# Designing a minibinder for a Bacillus DUF3168 domain-containing protein

The surface covered by this 68-residue minibinder includes a glutamate-rich loop, an exposed strand edge and a hydrophobic patch bordered by polar loops. It belongs to a DUF3168 domain-containing protein from Bacillus. All structures and binding outcomes described here are computed, and none comes from an experiment.

Target sequence: MANTRDTLTPFHIALVQRLKQHGVEASFDYNEDEEADENEEGGISFPFVTFEIPTIGDNATKTTFGDKPLVVFYIVDAQPTNGRLYDIRAKIIQALEEDLILSNNLTCSNQKTDDSGVIRDPESGFRTVRLTYQFYIEGVK

Starting binder sequence: GYHVTFPSRRLRRAFIRLLPARNRDFKRRYARDPAIRRRHAALGGSDDNFQEVAMVMIAEEFLEEQRQ

Predicted starting complex, target first:
């Protein structure tokens, strides 16, 4: 790693890998800031998980640098019951109980800041759980 | 459950963003069009898996539109 100031690339990698280790295949499909690899196939089935990073706050101090990405997970299912949603919710919570391990001497703690419970999307009729996590990435300057 | 594969992640992302509106339109078409109901049933659709089969049908329509 030549540039320890880039926090977001290692964060994305670590988050997706940690979720996958816990049986959660999460797609970063909300934000169009960066193009996805057009040649890479993608699948979907109910239930599915997407996430977005609506804001990235500054987490720097005089002696450290970092970012505070806010991540919103959406767990979506079409079944008329909540069991599969609860299962995926538990897997995400368990996956994030421990700090992420980032590849370039960065620390990355987190806190769940919102949990919507199961809601019905009025437009689609699907059942959704929205989980909001604040992440704190810090590296020594 | 029913799995849909997209040839690219860009197409999957576009589909996910459109899915709520397309599902609402599908439900209206399902109510009015016997051909839609027959196709849904032919794919194994029932009350228990209605939305899963609907998603497959909507995805097929979306992907066909992308080829045009």
């Amino acid at each position: 790693m030549a540039n320890t100031r880039d926090t977001l690339t290692p964060f994305h990698i670590a988050l997706v890998q940690r979720l996958k280790q816990h049986g959660v295949e999460a797609s970063f499909d909300y934000n169009e800031d960066e193009e996805a690899d057009e040649n890479e196939e993608g699948g979907i089935s109910f239930p599915f998980v997407t996430f977005e990073i609506p804001t990235i706050g500054d987490n720097a101090t005089k002696t450290t640098f970092g970012d505070k990405p806010l991540v919103v997970f959406y767990i979506v299912d079409a079944q008329p019951t909540n069991g599969r949603l609860y299962d995926i919710r538990a897997k995400i919570i368990q996956a994030l109980e421990e700090d992420l391990i980032l590849s370039n001497n960065l620390t990355c703690s987190n806190q769940k800041t919102d949990d919507s419970g199961v809601i019905r999307d009025p437009e689609s009729g699907f059942r959704t759980v929205r989980l909001t996590y604040q992440f704190y990435i810090e590296g020594v300057k | 459950g029913y799995h849909v594969t997209f040839p690219s992640r860009r197409l999957r992302r576009a589909f996910i963003r459109l899915l709520p509106a397309r599902n609402r339109d599908f439900k209206r078409r399902y109510a009015r069009d016997p051909a839609i109901r027959r196709r849904h049933a032919a794919l194994g659709g029932s009350d228990d898996n209605f939305q899963e089969v609907a998603m497959v049908m909507i995805a097929e329509e979306f992907l066909e539109e992308q080829r045009q």

In the starting model, binder V4 and F6 lie in a short strand that hydrogen-bonds to the backbone of target I44 and G42. The binder's first helix runs from the acidic loop, around target E38 and E40, to the patch around target F48 and F126. Its third helix meets target F46, A78 and R84. Every mutation is in the binder, and each variant is built from and compared with the best design so far.

## The first helix

Variant 1. What does R12M, in the first helix, do to predicted binding?

Prediction: It is essentially unchanged, and the starting design stays. Arginine rests against target G42 and G43 and hydrogen-bonds to the G43 backbone. Methionine loses that bond but also reaches target I44, while binder F15, I16 and R24 gain contacts. These gains may offset the lost bond.

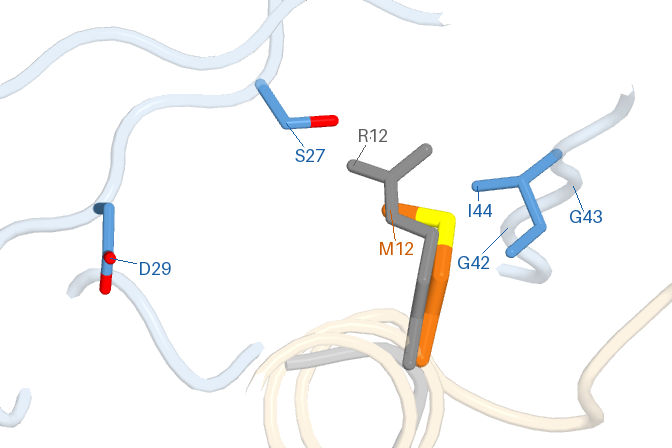
R12M, with the old side chain in gray, the new one in orange, and target residues including G42, G43 and I44 in blue. Throughout, dashed lines are the polar contacts of just the one model drawn; the description keeps to bonds found in a majority of the models.

Variant 2. How does R9L/R17L, which places two leucines in this helix, fare?

Prediction: It is a far poorer predicted binder and is dropped. Binder R9 and R17 form salt bridges with target E40 and E32, respectively, which leucine cannot do. The variant has no reliable placement on the target. Lost charge pairing is a plausible cause, though the two mutations cannot be separated.

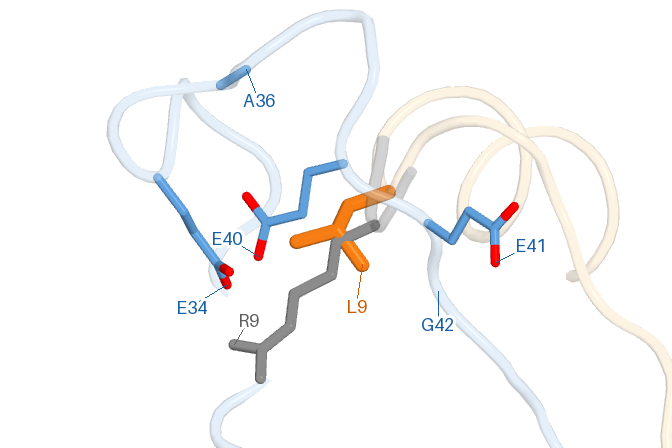
R9L beside target E40, E41 and G42.

Variant 3. What follows from L19N, farther along the helix?

Prediction: Predicted binding is greatly reduced, so leucine stays. Binder L19 lies against target F48 and F126, whereas the asparagine variant yields no dependable complex. These aromatic rings probably need a nonpolar partner, since burying an amide costs it hydrogen bonds to water.

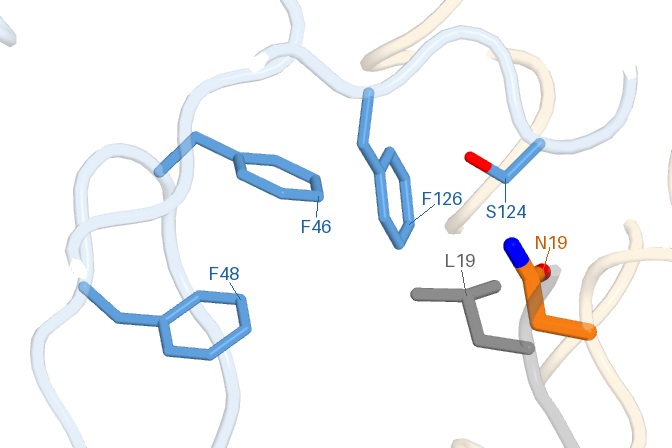
L19N among target F46, F48 and F126.

Variant 4. What is the effect of R9K, at the start of the helix?

Prediction: The predicted effect is positive, and R9K is carried forward. Arginine makes a salt bridge and a backbone hydrogen bond with target E40. Lysine keeps the backbone bond, adds another to target E38 and pairs its charge with target D37. Binder S8 and R10 also gain loop contacts. Lysine may let the acidic loop settle closer while still supplying positive charge.

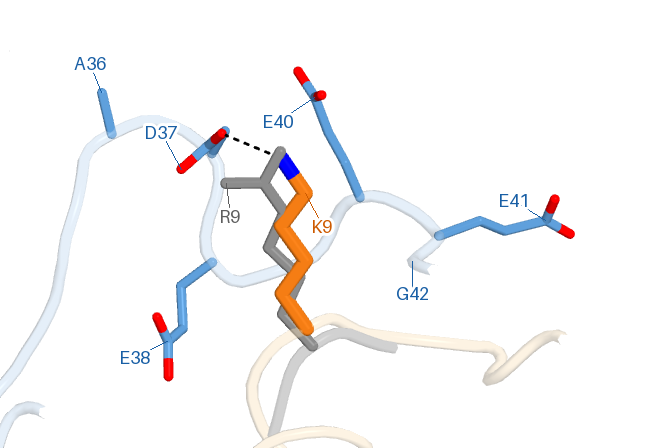
R9K with target D37, E38 and E40.

## The strand pairing and nearby loop

Variant 5. How does the calculation treat F6S, in the binder's strand?

Prediction: It is strongly disfavored and is not kept. Binder F6 bonds to target G42 through its backbone and leans on target I44. With serine, the binding mode becomes uncertain. Serine has the same backbone groups, so the missing ring is the likely problem.

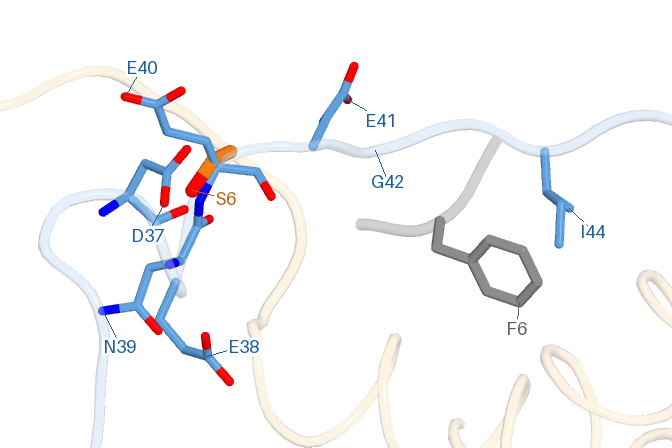
F6S, laid onto the earlier design's pose, near target E41, G42 and I44.

Variant 6. What happens with V4I/P7K, in the strand and the loop after it?

Prediction: The pair is far inferior by the score and is discarded. Binder V4 pairs with the backbone of target I44, while P7 only grazes target N39, E40 and E41. The variant cannot be placed with confidence. Extra bulk or the loss of proline's rigidity could disturb the strand, but neither is tested alone.

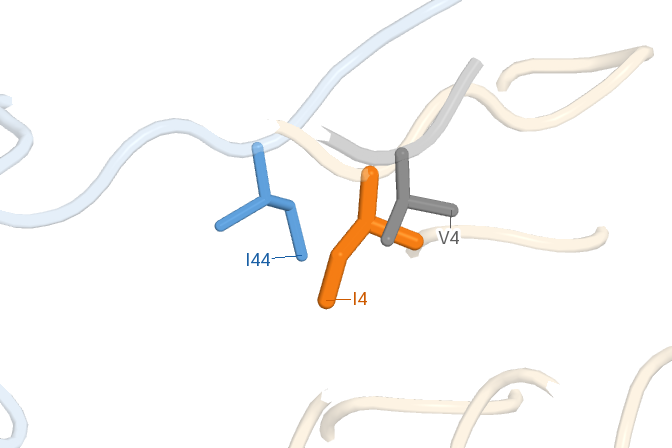
V4I next to target I44.

Variant 7. How does F6H/S8Y, in the same stretch, compare?

Prediction: It is a much poorer predicted binder, and neither mutation is kept. Beforehand, binder F6 contacts target I44 and binder S8 contacts target N39. Afterward, no trustworthy arrangement emerges. Histidine is more polar than phenylalanine, echoing F6S, although the bulky tyrosine could also be responsible.

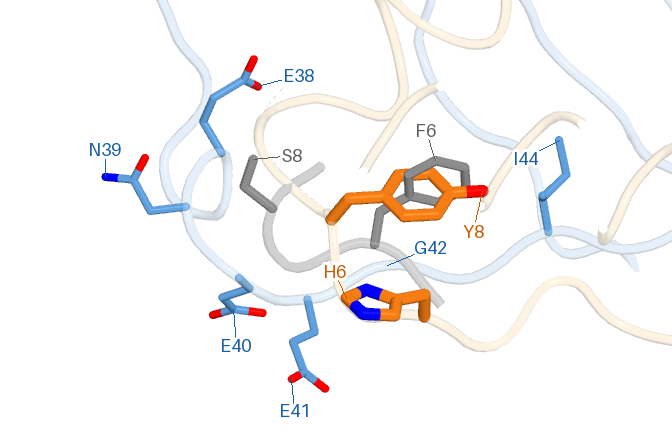
F6H/S8Y, laid onto the earlier design's pose, with target N39, G42 and I44.

## Charged contacts around the rim

Variant 8. What does K9L/E52N, spanning the first and third helices, do?

Prediction: Predicted binding is sharply reduced, and the pair is set aside. The mutations remove the charges that link binder K9 to target D37 and binder E52 to target R84, and the model finds no convincing complex. Any relief of repulsion between binder E52 and target D77 appears insufficient. Leucine at position 9 again comes with another mutation, so its share is unknown.

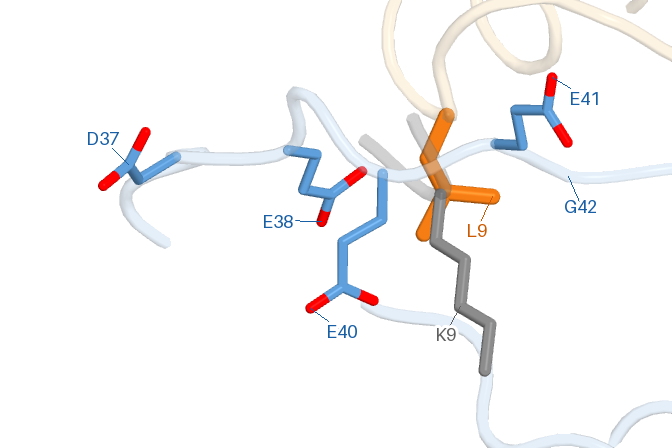
K9L near target D37, E38 and E40.

Variant 9. What comes of R24A, late in the first helix?

Prediction: Predicted binding is improved, and R24A joins R9K. Both arginine and alanine touch target E123. Elsewhere, binder R12 gains a hydrogen bond to target S27, and binder R13 meets target N31. The helix may shift slightly, but the local contacts do not explain the gain.

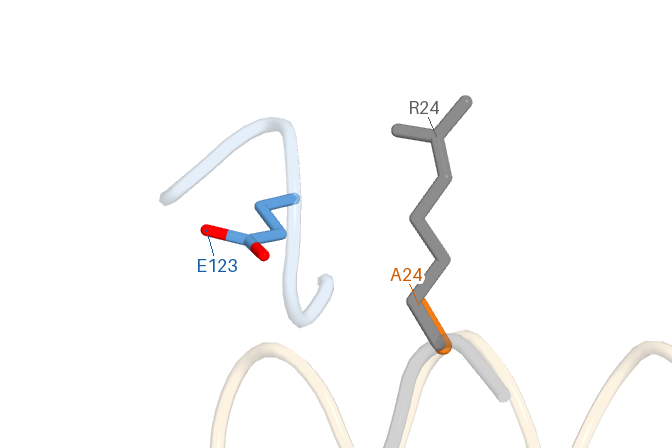
R24A beside target E123.

Variant 10. How does R10I, near the start of that helix, fare?

Prediction: It is far inferior by the score, so arginine stays. Binder R10 hydrogen-bonds through its backbone to target E38. Isoleucine contacts target A36 and E38 without that bonding, and binder K9 also loses its backbone bond to E38. A branched, nonpolar side chain may fit poorly against this acidic loop.

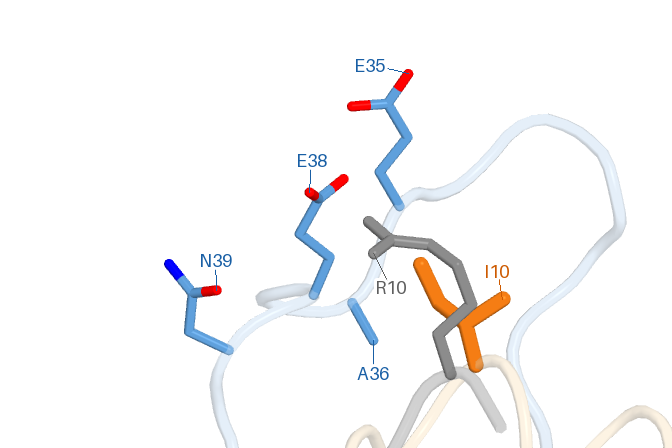
R10I with target A36, E38 and N39.

## The third helix

Variant 11. What is the predicted effect of M55F in this helix?

Prediction: It is strongly negative, and the mutation is dropped. Methionine lies against target I44, S45 and F46. Phenylalanine keeps I44 and F46 but loses S45, and binder R12 loses contact with target S27 and G43. The rigid ring may be too bulky here, despite being hydrophobic.

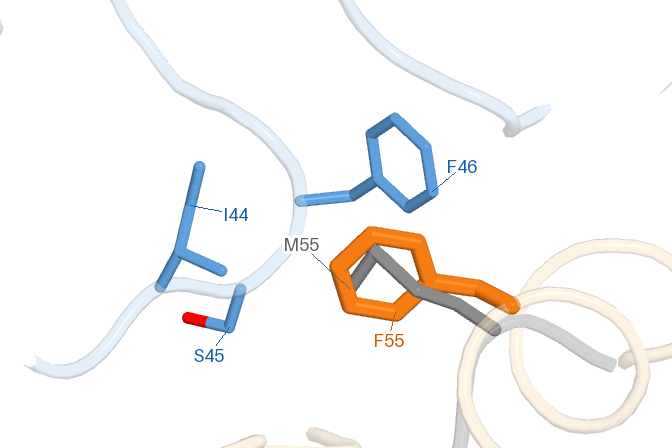
M55F against target I44, S45 and F46.

Variant 12. How does Q51P/M55L, in the same helix, compare?

Prediction: It is a better predicted binder, and both mutations join R9K/R24A. Proline retains glutamine's contact with target A78, while leucine keeps target S45 and F46 but gives up I44. The backbone of binder D48 gains a hydrogen bond to target Q79, although the contacts gained with R24A disappear. Proline may steady the beginning of the helix, and leucine may fit compactly, but neither can be credited alone.

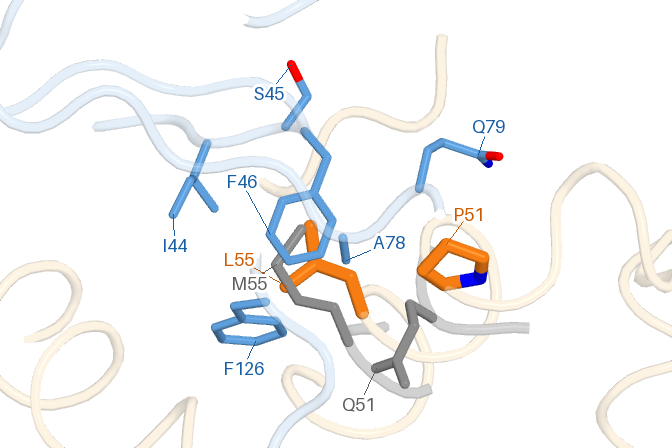
Q51P/M55L with target S45, F46, A78 and Q79.

## The flanking loops and the strand edge

Variant 13. What does R17K, midway along the first helix, do?

Prediction: Predicted binding is about the same, and arginine is retained. Binder R17 forms a salt bridge with target E32 and a hydrogen bond to the backbone of target Y30. Lysine finds no lasting partner, and binder S8 and K9 rearrange along the acidic loop. The arginine's contacts seem dispensable or compensated, at least when positive charge remains.

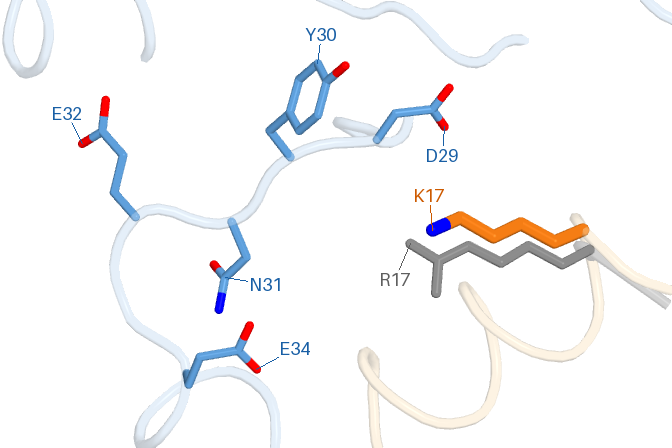
R17K near target Y30, N31 and E32.

Variant 14. What results from Y2H/K9A, in the N-terminal loop and first helix?

Prediction: The pair is heavily disfavored by the calculation and is discarded. In the best design so far, K9 makes backbone bonds to target E38 and E40, and its salt bridge is now with E40. Alanine only brushes target Y30 and E38, and binder R10 loses its backbone bond to E38. A looser hold on the loop is a plausible cause, but Y2H, which removes a faint contact with target I44 and S45, may also contribute.

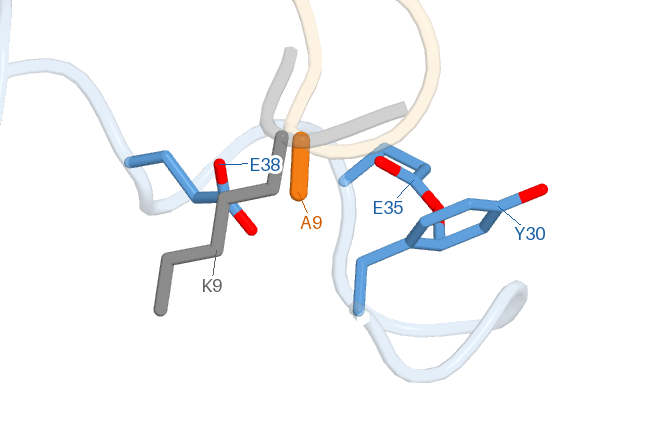
K9A, with the old binder laid onto the new pose, near target Y30, E35 and E38.

Variant 15. How does K27H, toward the end of the first helix, fare?

Prediction: It is roughly level by the score, so lysine stays. Binder K27 hydrogen-bonds to the backbone of target E123 and S124, whereas histidine makes no persistent contact. Such peripheral bonds may be worth little because water can replace them.

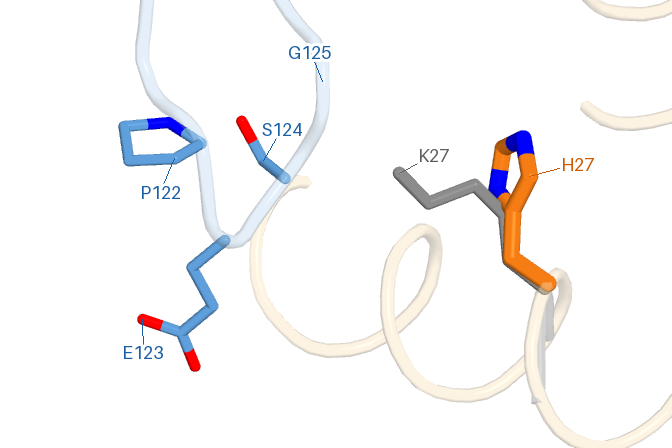
K27H beside target P122, E123 and S124.

Variant 16. What happens with R28M/L55D, in the first and third helices?

Prediction: Predicted binding is greatly reduced, and neither mutation is kept. Binder R28 only skims target E123, while L55 sits against target S45 and F46. The variant has no well-defined position on the target. Placing a carboxylate against an aromatic ring on an acidic protein is the likelier cause, though it is not isolated.

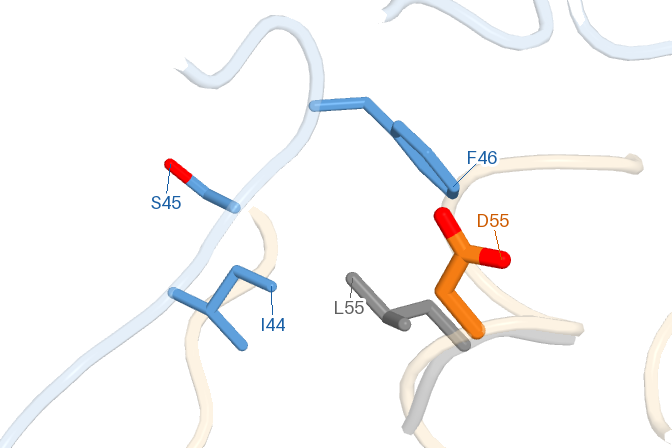
L55D, laid onto the earlier design's pose, with target I44, S45 and F46.

Variant 17. What is the effect of Y2Q, in the N-terminal loop?

Prediction: The predicted effect is strongly negative, so tyrosine stays. Both residues make only glancing contact with target I44 and S45. Binder S8 and K9 lose contacts with target N39 and E38, but R17K loses the same ones without penalty. The contacts therefore leave this result unexplained.

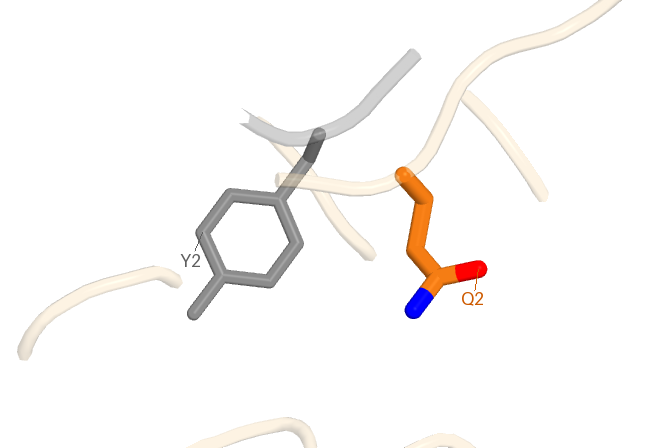
Y2Q, with no target residue close enough to be drawn.

Variant 18. How does R12H/R13K, in the first helix, compare?

Prediction: It is far inferior by the score and is dropped. Histidine preserves the contacts of binder R12 with target G42 and G43, including the hydrogen bond. At binder position 13, the salt bridge moves from target E38 to D29, and lysine also bonds to the backbone of target Y30. Binder K9 lets go of E38 too. Releasing E38 from both residues may matter, but the cause remains uncertain.

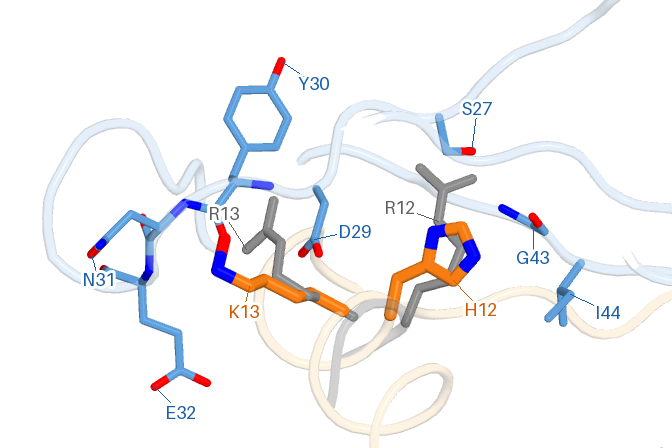
R12H/R13K with target D29, Y30 and G43.

Variant 19. What does K27H/R28K, late in the first helix, do?

Prediction: Predicted binding is essentially unchanged, and the pair is not adopted. Histidine again gives up the bonds to target E123 and S124, and lysine loses the marginal contact of binder R28 with E123. As with K27H alone, this edge seems to contribute little.

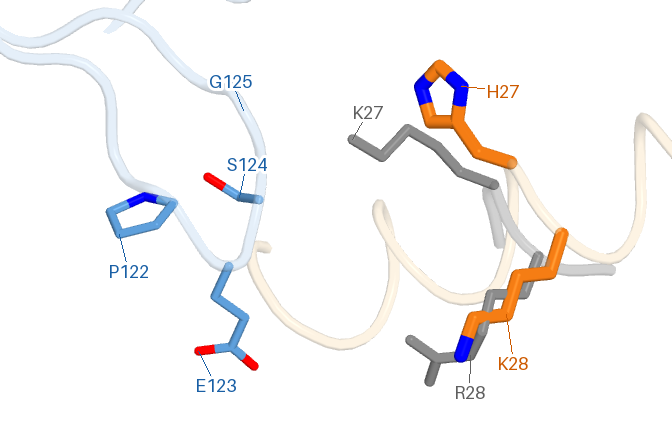
K27H/R28K near target P122, E123 and S124.

## The whole interface

The best design overall is R9K/R24A/Q51P/M55L. It is a far better predicted binder than the starting design, and its interface is modelled with confidence.

Final binder sequence: GYHVTFPSKRLRRAFIRLLPARNADFKRRYARDPAIRRRHAALGGSDDNFPEVALVMIAEEFLEEQRQ

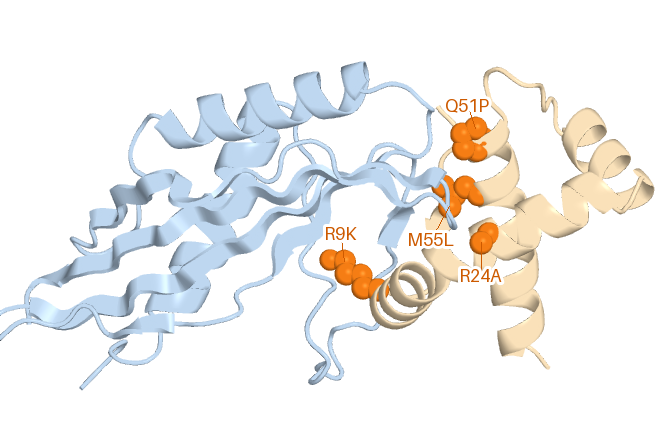
The final complex, with the target in pale blue, the binder in pale orange and side chains that differ from the start as orange spheres.

The predictions favor a binder that pairs its backbone with the target's strand edge through V4 and F6, and covers target I44, F46, F48 and F126 with nonpolar side chains. That means phenylalanine at binder position 6, leucine at 19 and a moderately sized, nonaromatic residue at 55, where leucine does best in the company of P51. Binder I16 also lies on this patch, but is untested.

At the acidic loop, the predictions favor lysine at binder position 9 and arginine at 10, combining positive charge with backbone bonds to target E38 and E40. They prefer alanine to arginine at binder position 24 and support keeping Y2, both for unclear reasons. Binder positions 17, 27 and 28 tolerate the lysine or histidine replacements tried.

The calculations argue against small polar residues at binder positions 6 and 19, isoleucine at 10 and phenylalanine at 55. With less certainty, because the evidence comes from paired mutations, they also discourage removing the charge at 9, placing an acid at 55, and making V4I/P7K or R12H/R13K.